# Reading a nanobody interface with a DUF2203 protein

The target is a DUF2203 domain-containing protein from a Candidatus Woesearchaeota archaeon: MMSKKYFTVEGAQKQLHKIKKSLSKLQNLKKAIGDITSVMIDPEEIEYEEFAETSTKLSKDFHKLYYEFYKELEKLEETRCLLKDLEQGMVDFYCKFENRDVLLCWKFGEERVKVWHETDSGFAGRKPIIDLEQ

The starting nanobody is: QVKLEESGGGLVQAGRSLRLSCAASEHTYGRIIMGWFRQAPGKERESVAVIDVLIDITSYADSVKGRFTISRDNAKKTLYLQMNSLKPEDTAVYYCAARKYRADTFDSWGQGTQVTVSS

Predicted complex (target, then binder):
């Protein structure tokens, strides 16, 4: 198991472009997978050959998208951020403050990393990064 | 390892329902595959239901398909198992478990909660 990676605010900022790209791709892949898995085919309403062909195509499309999803998730993990919420696009970064761990927090749509929170307080406990040394 | 804690077990009559809950620690450290397992006395532990919490893909043991539903609360990081049409054969200790998507085995386990289904 890899050790924690600690970020400065600036270090986390430098990762945002890669994180944005990966989160956007993951969100799109999740939607595409959801669209495929929501397809319902009634075998009693179509000919067997058509059912077999359609089911095979859906299976092929699913496996391709599932492979791409995990491949992109691997890229996101290489940034060493902590994925908190894929749907809202929230990530945290470990940061050292006064010899303890804290979490820098960023959400998709925000221009930069500007909040942090204690490891046990989450979203409700977010505070401005001015509390930390720049 | 993730800290996992089950609740919601108990004694219930056959044909009735129970819902199990599993509270996970705030950070799961990439453990996006979560599931419910069960172990009846004198039997090996078996998989009941598994979910990939990022894309909501689920799978079930044949013995529970159509009766049990695994789900998750986005806000609370809580995993659920809705158990309908319970049978005496469902009597077991139920465990919540988690693993990384790349791992071959589950590495985080709860303490278990007893479910007893009476005739």

The site combines a helical face, including target Lys30, Phe62, Tyr66, Phe69, Tyr70 and Glu74, with strands bearing Leu83, Lys84 and Tyr94. Nanobody loops CDR2 and CDR3 meet the helices, while CDR1 reaches the strands.

All structures and binding changes here are computer predictions, not measurements. Numbering runs sequentially along each chain, with no antibody scheme. Substituted residues are always the nanobody's, and the partners they touch are the target's. Each round is compared with the baseline, the best design so far.

## CDR2 and CDR3 at the helical face

Q: Round 1 changes Asp56, which forms a salt bridge with Lys30, to Trp. Is this affinity-enhancing, affinity-reducing or neutral?

A: Strongly affinity-reducing, by prediction. The model cannot place the variant reliably, perhaps because a bulky, uncharged ring replaces a charge pair.

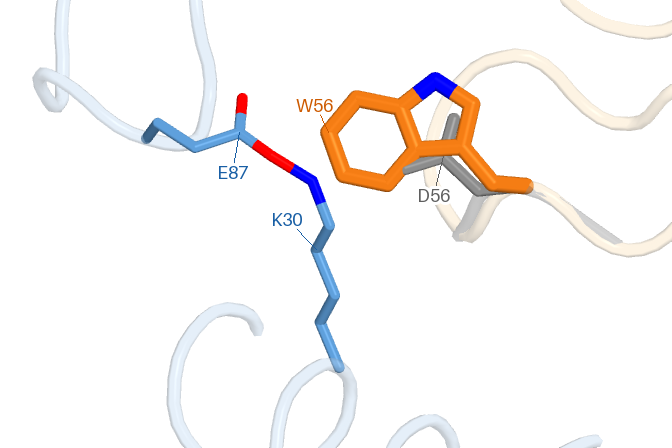
Asp56 to Trp near target Lys30 and Glu87, with the old side chain gray, the new one orange and target residues blue. These views use one predicted model apiece and draw its polar contacts as dashes; a bond that most other predictions lack is treated as absent in the text.

Q: Round 2 changes Tyr101, which rests against Tyr70, to Arg. What is the expected binding outcome?

A: Likely much impaired, with no dependable pose. A flexible, charged side chain may suit the target's ring less well than a largely nonpolar one.

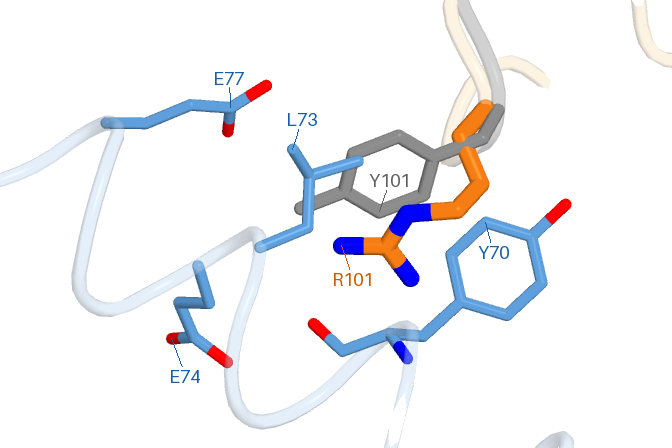
Tyr101 to Arg, overlaid on the earlier pose, near target Tyr70, Leu73, Glu74 and Glu77.

Q: Round 3 changes Tyr29 to Arg, Leu54 to Phe and Arg102 to Lys. Tyr29 hydrogen-bonds to Tyr94 and Arg102 pairs with Glu74. Leu54 sits against Phe69, Leu73 and Leu83, its backbone bonded to Lys30. What is your verdict?

A: Unfavourable; predicted binding falls sharply and the placement is uncertain. Phe54 may crowd the nonpolar patch, though no substitution is isolated.

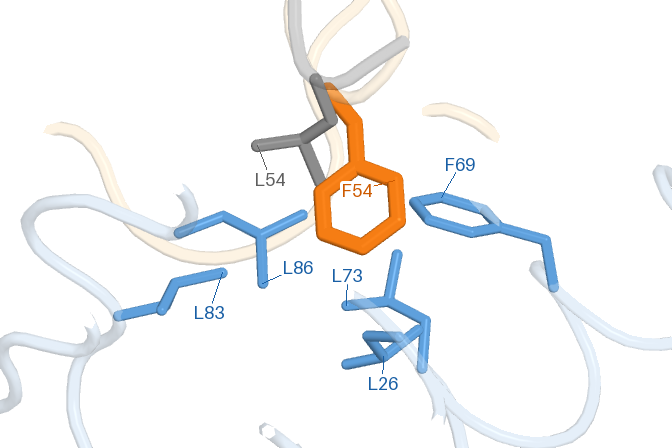
Leu54 to Phe, overlaid on the earlier pose, near target Phe69, Leu73 and Leu83.

Q: Round 4 changes Asp52 to Tyr, Ile57 to Ser and Arg102 to Tyr. These respectively hydrogen-bond to Tyr70, touch Thr37 and Phe62, and pair with Glu74. How would you classify the variant?

A: Predicted to be strongly affinity-reducing, without a settled pose. Giving up two charged groups and a nonpolar side chain together may be too costly.

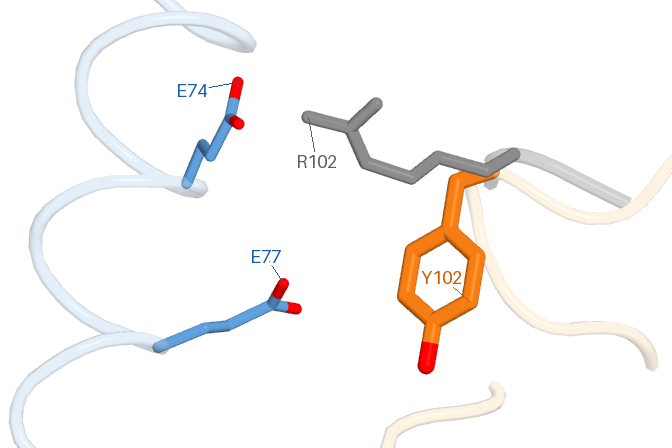
Arg102 to Tyr, overlaid on the earlier pose, near target Glu74 and Glu77.

Q: Round 5 changes Leu54 to Val, Ile57 to Leu, Lys100 to Leu and Arg102 to Ile. The first two make nonpolar helix contacts, Lys100 grazes Met1, and Arg102 pairs with Glu74. What outcome do you expect?

A: Binding is likely much impaired, and no reliable pose emerges. Removing positive charge opposite an acidic stretch is one possible cause.

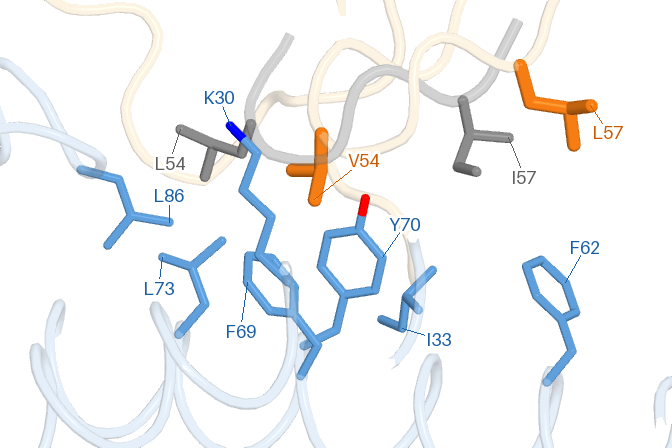
Leu54 to Val and Ile57 to Leu near target Ile33, Phe62, Phe69 and Leu73.

## The strand edge and neighbouring helices

Q: Round 6 changes His27 to Arg, Tyr29 to Trp and Tyr101 to Phe. The originals contact Lys84, Tyr94 and Tyr70, respectively. What verdict would you give?

A: Unfavourable; modelled binding drops steeply and the pose is unresolved. Arg27 might repel target Lys84, but the three effects cannot be separated.

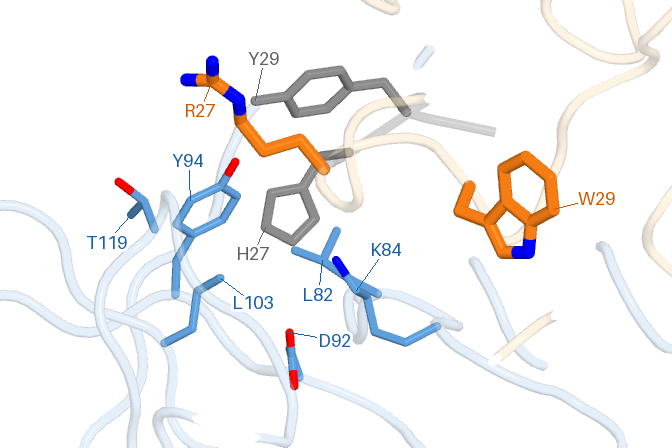
His27 to Arg and Tyr29 to Trp near target Lys84, Tyr94 and Leu103.

Q: Round 7 changes Glu26 to Gln, His27 to Leu, Asp56 to Tyr and Lys100 to Val. Glu26 and His27 meet Lys84, Asp56 meets Lys30, and Lys100 skims Met1. Which class fits?

A: Strongly affinity-reducing in the model, which finds no trustworthy placement. Neutralising both acids removes their salt bridges to target lysines, a plausible contributor.

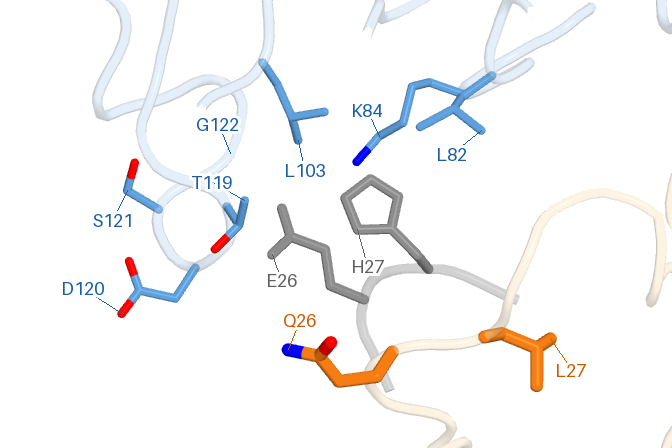
His27 to Leu and Glu26 to Gln, overlaid on the earlier pose, near target Lys84, Leu103 and Thr119.

Q: Round 8 changes Asp52 to Glu, Ile57 to Arg, Arg102 to Gly and Ala103 to Ser. The first three contact Tyr70, the Thr37/Phe62 patch and Glu74, respectively; Ala103 has no regular partner. How should binding compare?

A: Likely far below the baseline, with an uncertain pose. Arg57 would bring charge to a mostly nonpolar patch, while Gly102 cannot form a salt bridge. Either might matter.

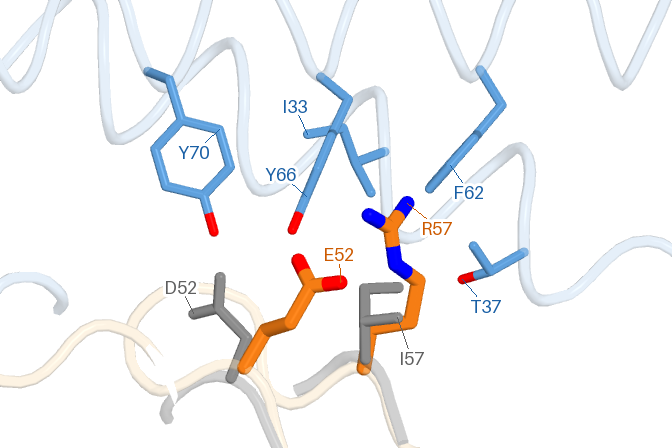
Ile57 to Arg and Asp52 to Glu, overlaid on the earlier pose, near target Phe62, Tyr66 and Tyr70.

## CDR2 and the aromatic patch

Q: Round 9 changes Leu54 to Ala, Asp56 to Leu, Ile57 to Leu and Tyr101 to Asn. Their partners include Phe69, Lys30, Phe62 and Tyr70, respectively. What is your verdict?

A: Unfavourable; computed binding falls a long way, leaving no credible pose. Losing the charge at 56 or the ring at 101 could contribute, but a grouped result does not condemn each member.

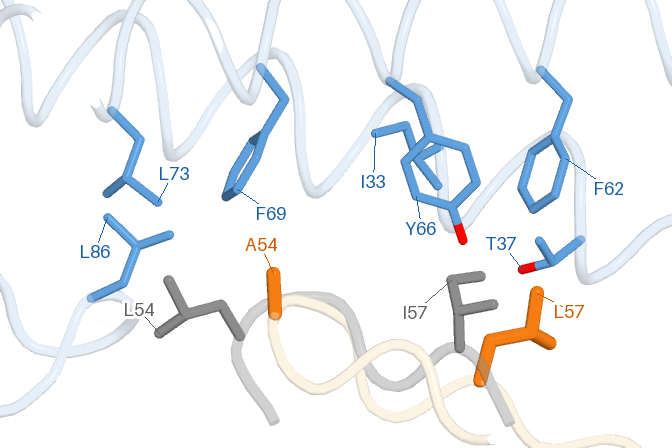
Leu54 to Ala and Ile57 to Leu near target Phe62, Tyr66, Phe69 and Leu73.

Q: Round 10 changes Ile55, nestled against target Ile33, Tyr66 and Phe69, to Leu. How would you classify it?

A: Affinity-enhancing, by prediction, so Leu55 enters the baseline. It keeps those contacts and adds Lys30 and Tyr70, while nanobody Ile57 gains Tyr66. Leucine branches farther from the backbone than isoleucine, which probably fits this patch better.

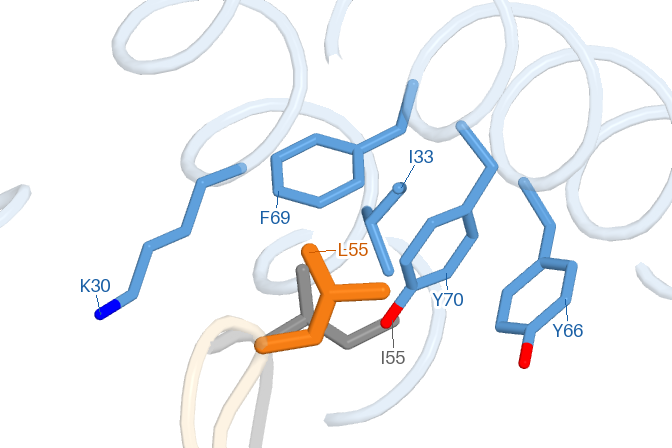
Ile55 to Leu near target Lys30, Ile33, Tyr66, Phe69 and Tyr70.

Q: Round 11 changes Tyr29 to Asn, Leu54 to Phe, Leu55 to Val and Arg102 to Asn. Tyr29 and Arg102 now only brush Tyr94 and Glu74, and both leucines adjoin Phe69. What is the expected outcome?

A: Binding is likely much impaired, with no secure placement. Val55 may fall short of the patch, and Phe54 may crowd it.

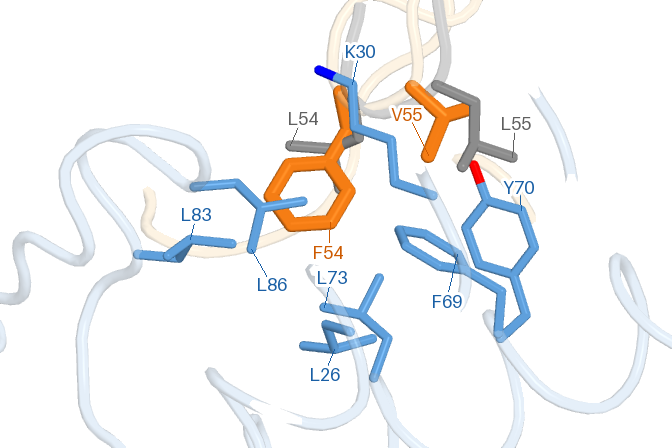
Leu55 to Val and Leu54 to Phe, overlaid on the earlier pose, near target Lys30, Phe69 and Leu73.

Q: Round 12 changes Arg31 to Phe, Ile57 to Leu and Lys100 to Arg. Only Ile57 has steady partners, Phe62 and Tyr66. What verdict would you give?

A: Favourable; predicted binding rises and all three carry forward. Leu57 keeps the same partners, Phe31 has none, and Arg100 just reaches Met1. Nanobody Tyr29 gains Leu82 and a hydrogen bond to Asp92. The benefit may be indirect, as the substituted residues' contacts explain little.

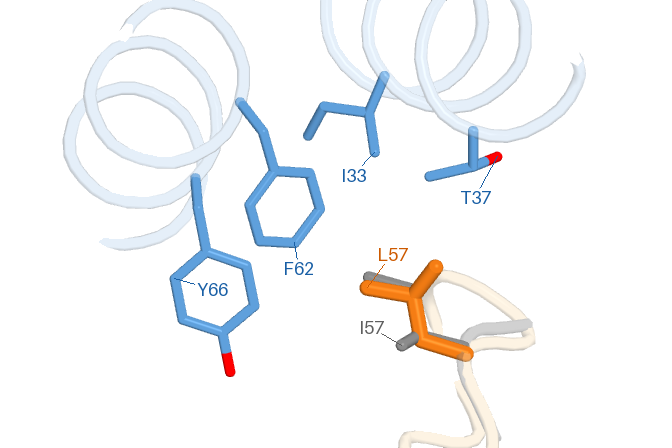
Ile57 to Leu near target Ile33, Thr37, Phe62 and Tyr66.

Q: Round 13 changes Phe31, Leu55 and Leu57 each to Ile. Phe31 lacks a steady partner, Leu55 lies in the patch around Phe69, and Leu57 touches Phe62 and Tyr66. Which class fits?

A: Predicted to be strongly affinity-reducing. The nanobody adopts a different pose, with Ile55 on Phe62, Ile57 disengaged and Ile31 grazing Tyr70. Reversing round 10's substitution probably contributes.

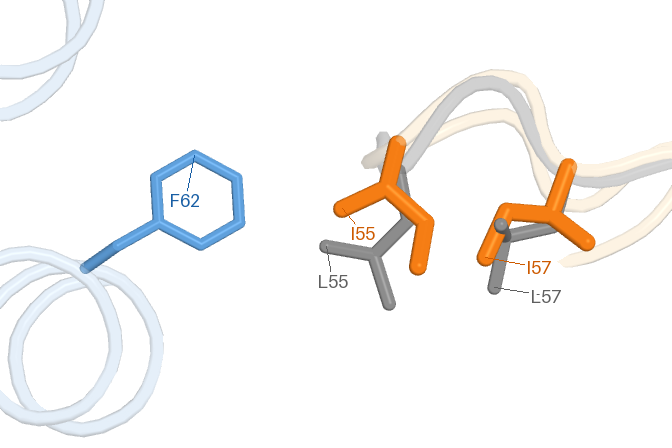
Leu55 to Ile and Leu57 to Ile near target Phe62, with the old binder overlaid on the new pose.

## The three loops across helices and strands

Q: Round 14 changes Tyr29 to Trp, Ile32 to Gln, nanobody Ile33 to Arg and Leu54 to Ala. Tyr29 lies along Leu82 to Lys84 and bonds to Asp92, Ile32 touches Tyr70, and position 33 is unengaged. Leu54 meets Phe69, Leu73, Leu83 and Lys30. What outcome do you expect?

A: Binding is likely improved, and all four join the baseline. The pose shifts: Arg33 hydrogen-bonds to Tyr66, Trp29 only skims the strand, and Gln32 disengages. Ala54 keeps Phe69 and the backbone bond to Lys30.

Nanobody His27 gains Tyr94, Leu103 and a hydrogen bond to the Thr119 backbone, while Asp56 loses its salt bridge. The smaller residue at 54 may let the loops resettle, though none of the four can be credited alone.

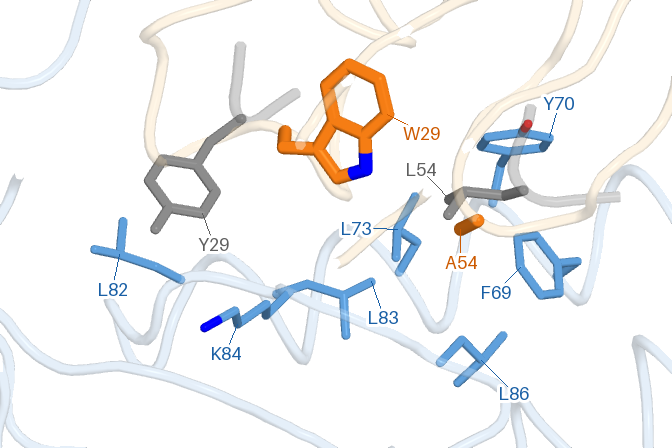
Leu54 to Ala and Tyr29 to Trp near target Phe69, Leu73, Leu83 and Lys84.

Q: Round 15 changes Phe31 to Tyr, Asp56 to Glu, Arg100 to Trp and Tyr101 to Leu. Phe31 now sits among Leu73, Glu77, Leu82 and Leu83, and Asp56 grazes Lys30. Arg100 pairs with Glu77, while Tyr101 spans Tyr70, Leu73, Glu74 and Glu77, hydrogen-bonding to the last. What is your verdict?

A: Unfavourable; modelled binding drops sharply and the pose shifts. Tyr31 leaves the pocket and merely brushes Met2, perhaps because its hydroxyl fits poorly there. Glu56 pairs with Lys30 but approaches the like-charged Glu87. Trp100 leans on Glu77, Leu101 keeps the helix packing, and nanobody His27 loses Leu103 and Thr119.

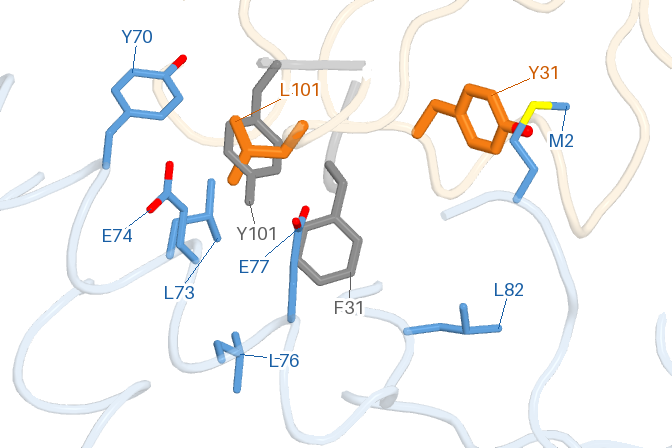
Tyr101 to Leu and Phe31 to Tyr near target Met2, Tyr70, Leu73 and Glu77.

Q: Round 16 changes Gly30 to Ser, Ala54 to Asn and Tyr101 to Gly. Gly30 forms a backbone-to-backbone hydrogen bond with Leu83, Ala54 meets Lys30 and Phe69, and Tyr101 covers the helix from Tyr70 to Glu77. How would you classify the variant?

A: Strongly affinity-reducing, by prediction. In a shifted pose, Ser30 and Gly101 lose contact, as does nanobody His27 with Tyr94, Leu103 and the Thr119 backbone. Asn54 adds a hydrogen bond to Tyr70, apparently too little to compensate.

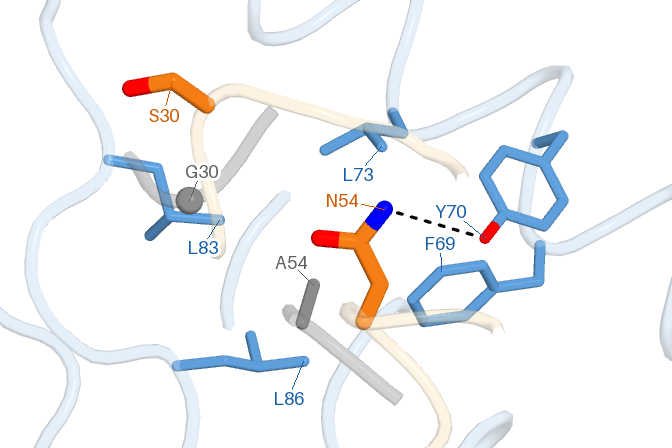
Ala54 to Asn and Gly30 to Ser near target Phe69, Tyr70 and Leu83.

Q: Round 17 changes Glu26, now without a steady partner, to Asp, and Tyr101, still on the helix and hydrogen-bonded to Glu77, to Leu. How should binding compare?

A: Likely improved, and both are kept. Asp26 stays unengaged, and Leu101 preserves the packing without the hydrogen bond. Nanobody Phe31 gains Cys81, Arg33 gains Tyr70 and Asp52 gains Tyr66, although Leu55 loses Tyr70 and Arg100 its salt bridge. Nonpolar coverage seems sufficient at 101, suggesting that round 15 suffered from its other substitutions.

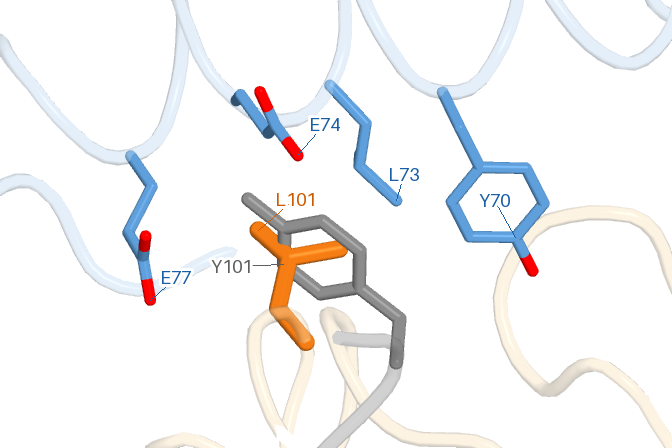
Tyr101 to Leu near target Tyr70, Leu73, Glu74 and Glu77.

Q: Round 18 changes Thr28 to Asp, Gly30 to Val, Leu55 to Ile and Leu57 to Met. Thr28 grazes Leu82, Gly30 bonds to Leu83, and the leucines cover the patch around Tyr66. What verdict would you give?

A: Unfavourable; predicted binding falls steeply as the pose shifts. Asp28 still grazes Leu82, but Val30 loses the backbone bond. Ile55 trades Lys30 and Phe69 for Phe62, and Met57 loses Tyr66. Nanobody Asp56 regains its salt bridge, while His27 and Phe31 shed contacts. As in round 16, a side chain at 30 may obstruct the approach to the strand.

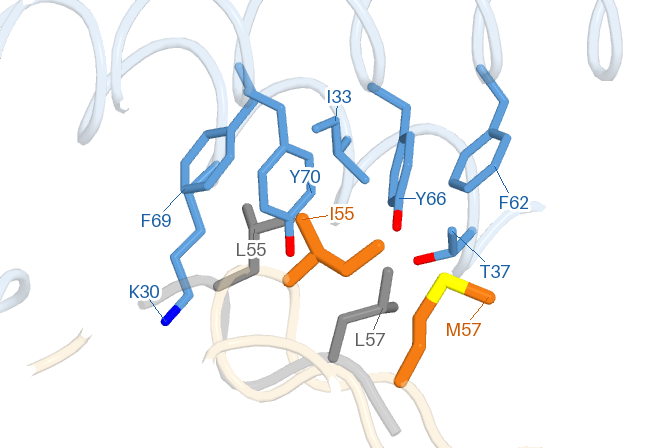
Leu55 to Ile and Leu57 to Met near target Ile33, Phe62, Tyr66 and Phe69.

## What the target wants

The best design comes from round 17, with a confidently modelled interface and far better predicted binding than the start: QVKLEESGGGLVQAGRSLRLSCAASDHTWGFQRMGWFRQAPGKERESVAVIDVALDLTSYADSVKGRFTISRDNAKKTLYLQMNSLKPEDTAVYYCAARRLRADTFDSWGQGTQVTVSS

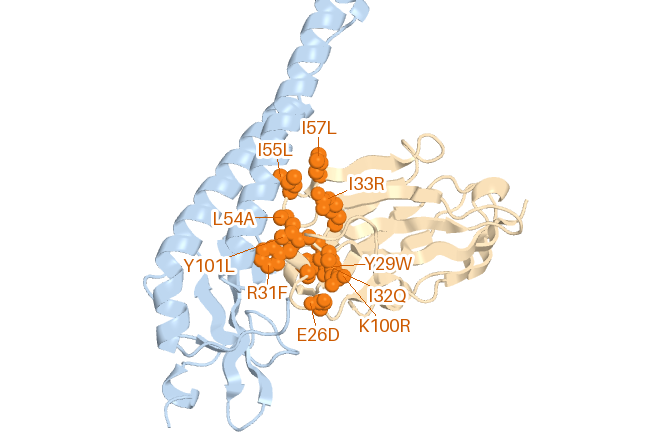
The final complex, with the target pale blue, the nanobody pale orange and side chains that differ from the start as orange spheres.

On the helices, the predictions favour leucines at nanobody positions 55, 57 and 101, covering target Ile33, Phe62, Tyr66, Phe69, Tyr70 and Leu73. Only Leu55 is supported by a substitution made alone. A small Ala54 sits beside Phe69, while nanobody Arg33 and Asp52 hydrogen-bond to the target's tyrosines. Arg102 supplies positive charge for target Glu74, Glu77 and Glu78.

Towards the strands, the favoured design uses Gly30 for the backbone bond to target Leu83, Phe31 for the largely nonpolar pocket between helix and strand, and His27 against target Tyr94, Leu103 and Thr119. Framework Asn74 adds a hydrogen bond to target Asp85.

The predictions argue against Ile at 55 and, in the starting pose, Trp at 56 or Arg at 101. With less certainty, since these come in groups, they disfavour a side chain at 30, Phe at 54, Tyr at 31 and replacing Arg102.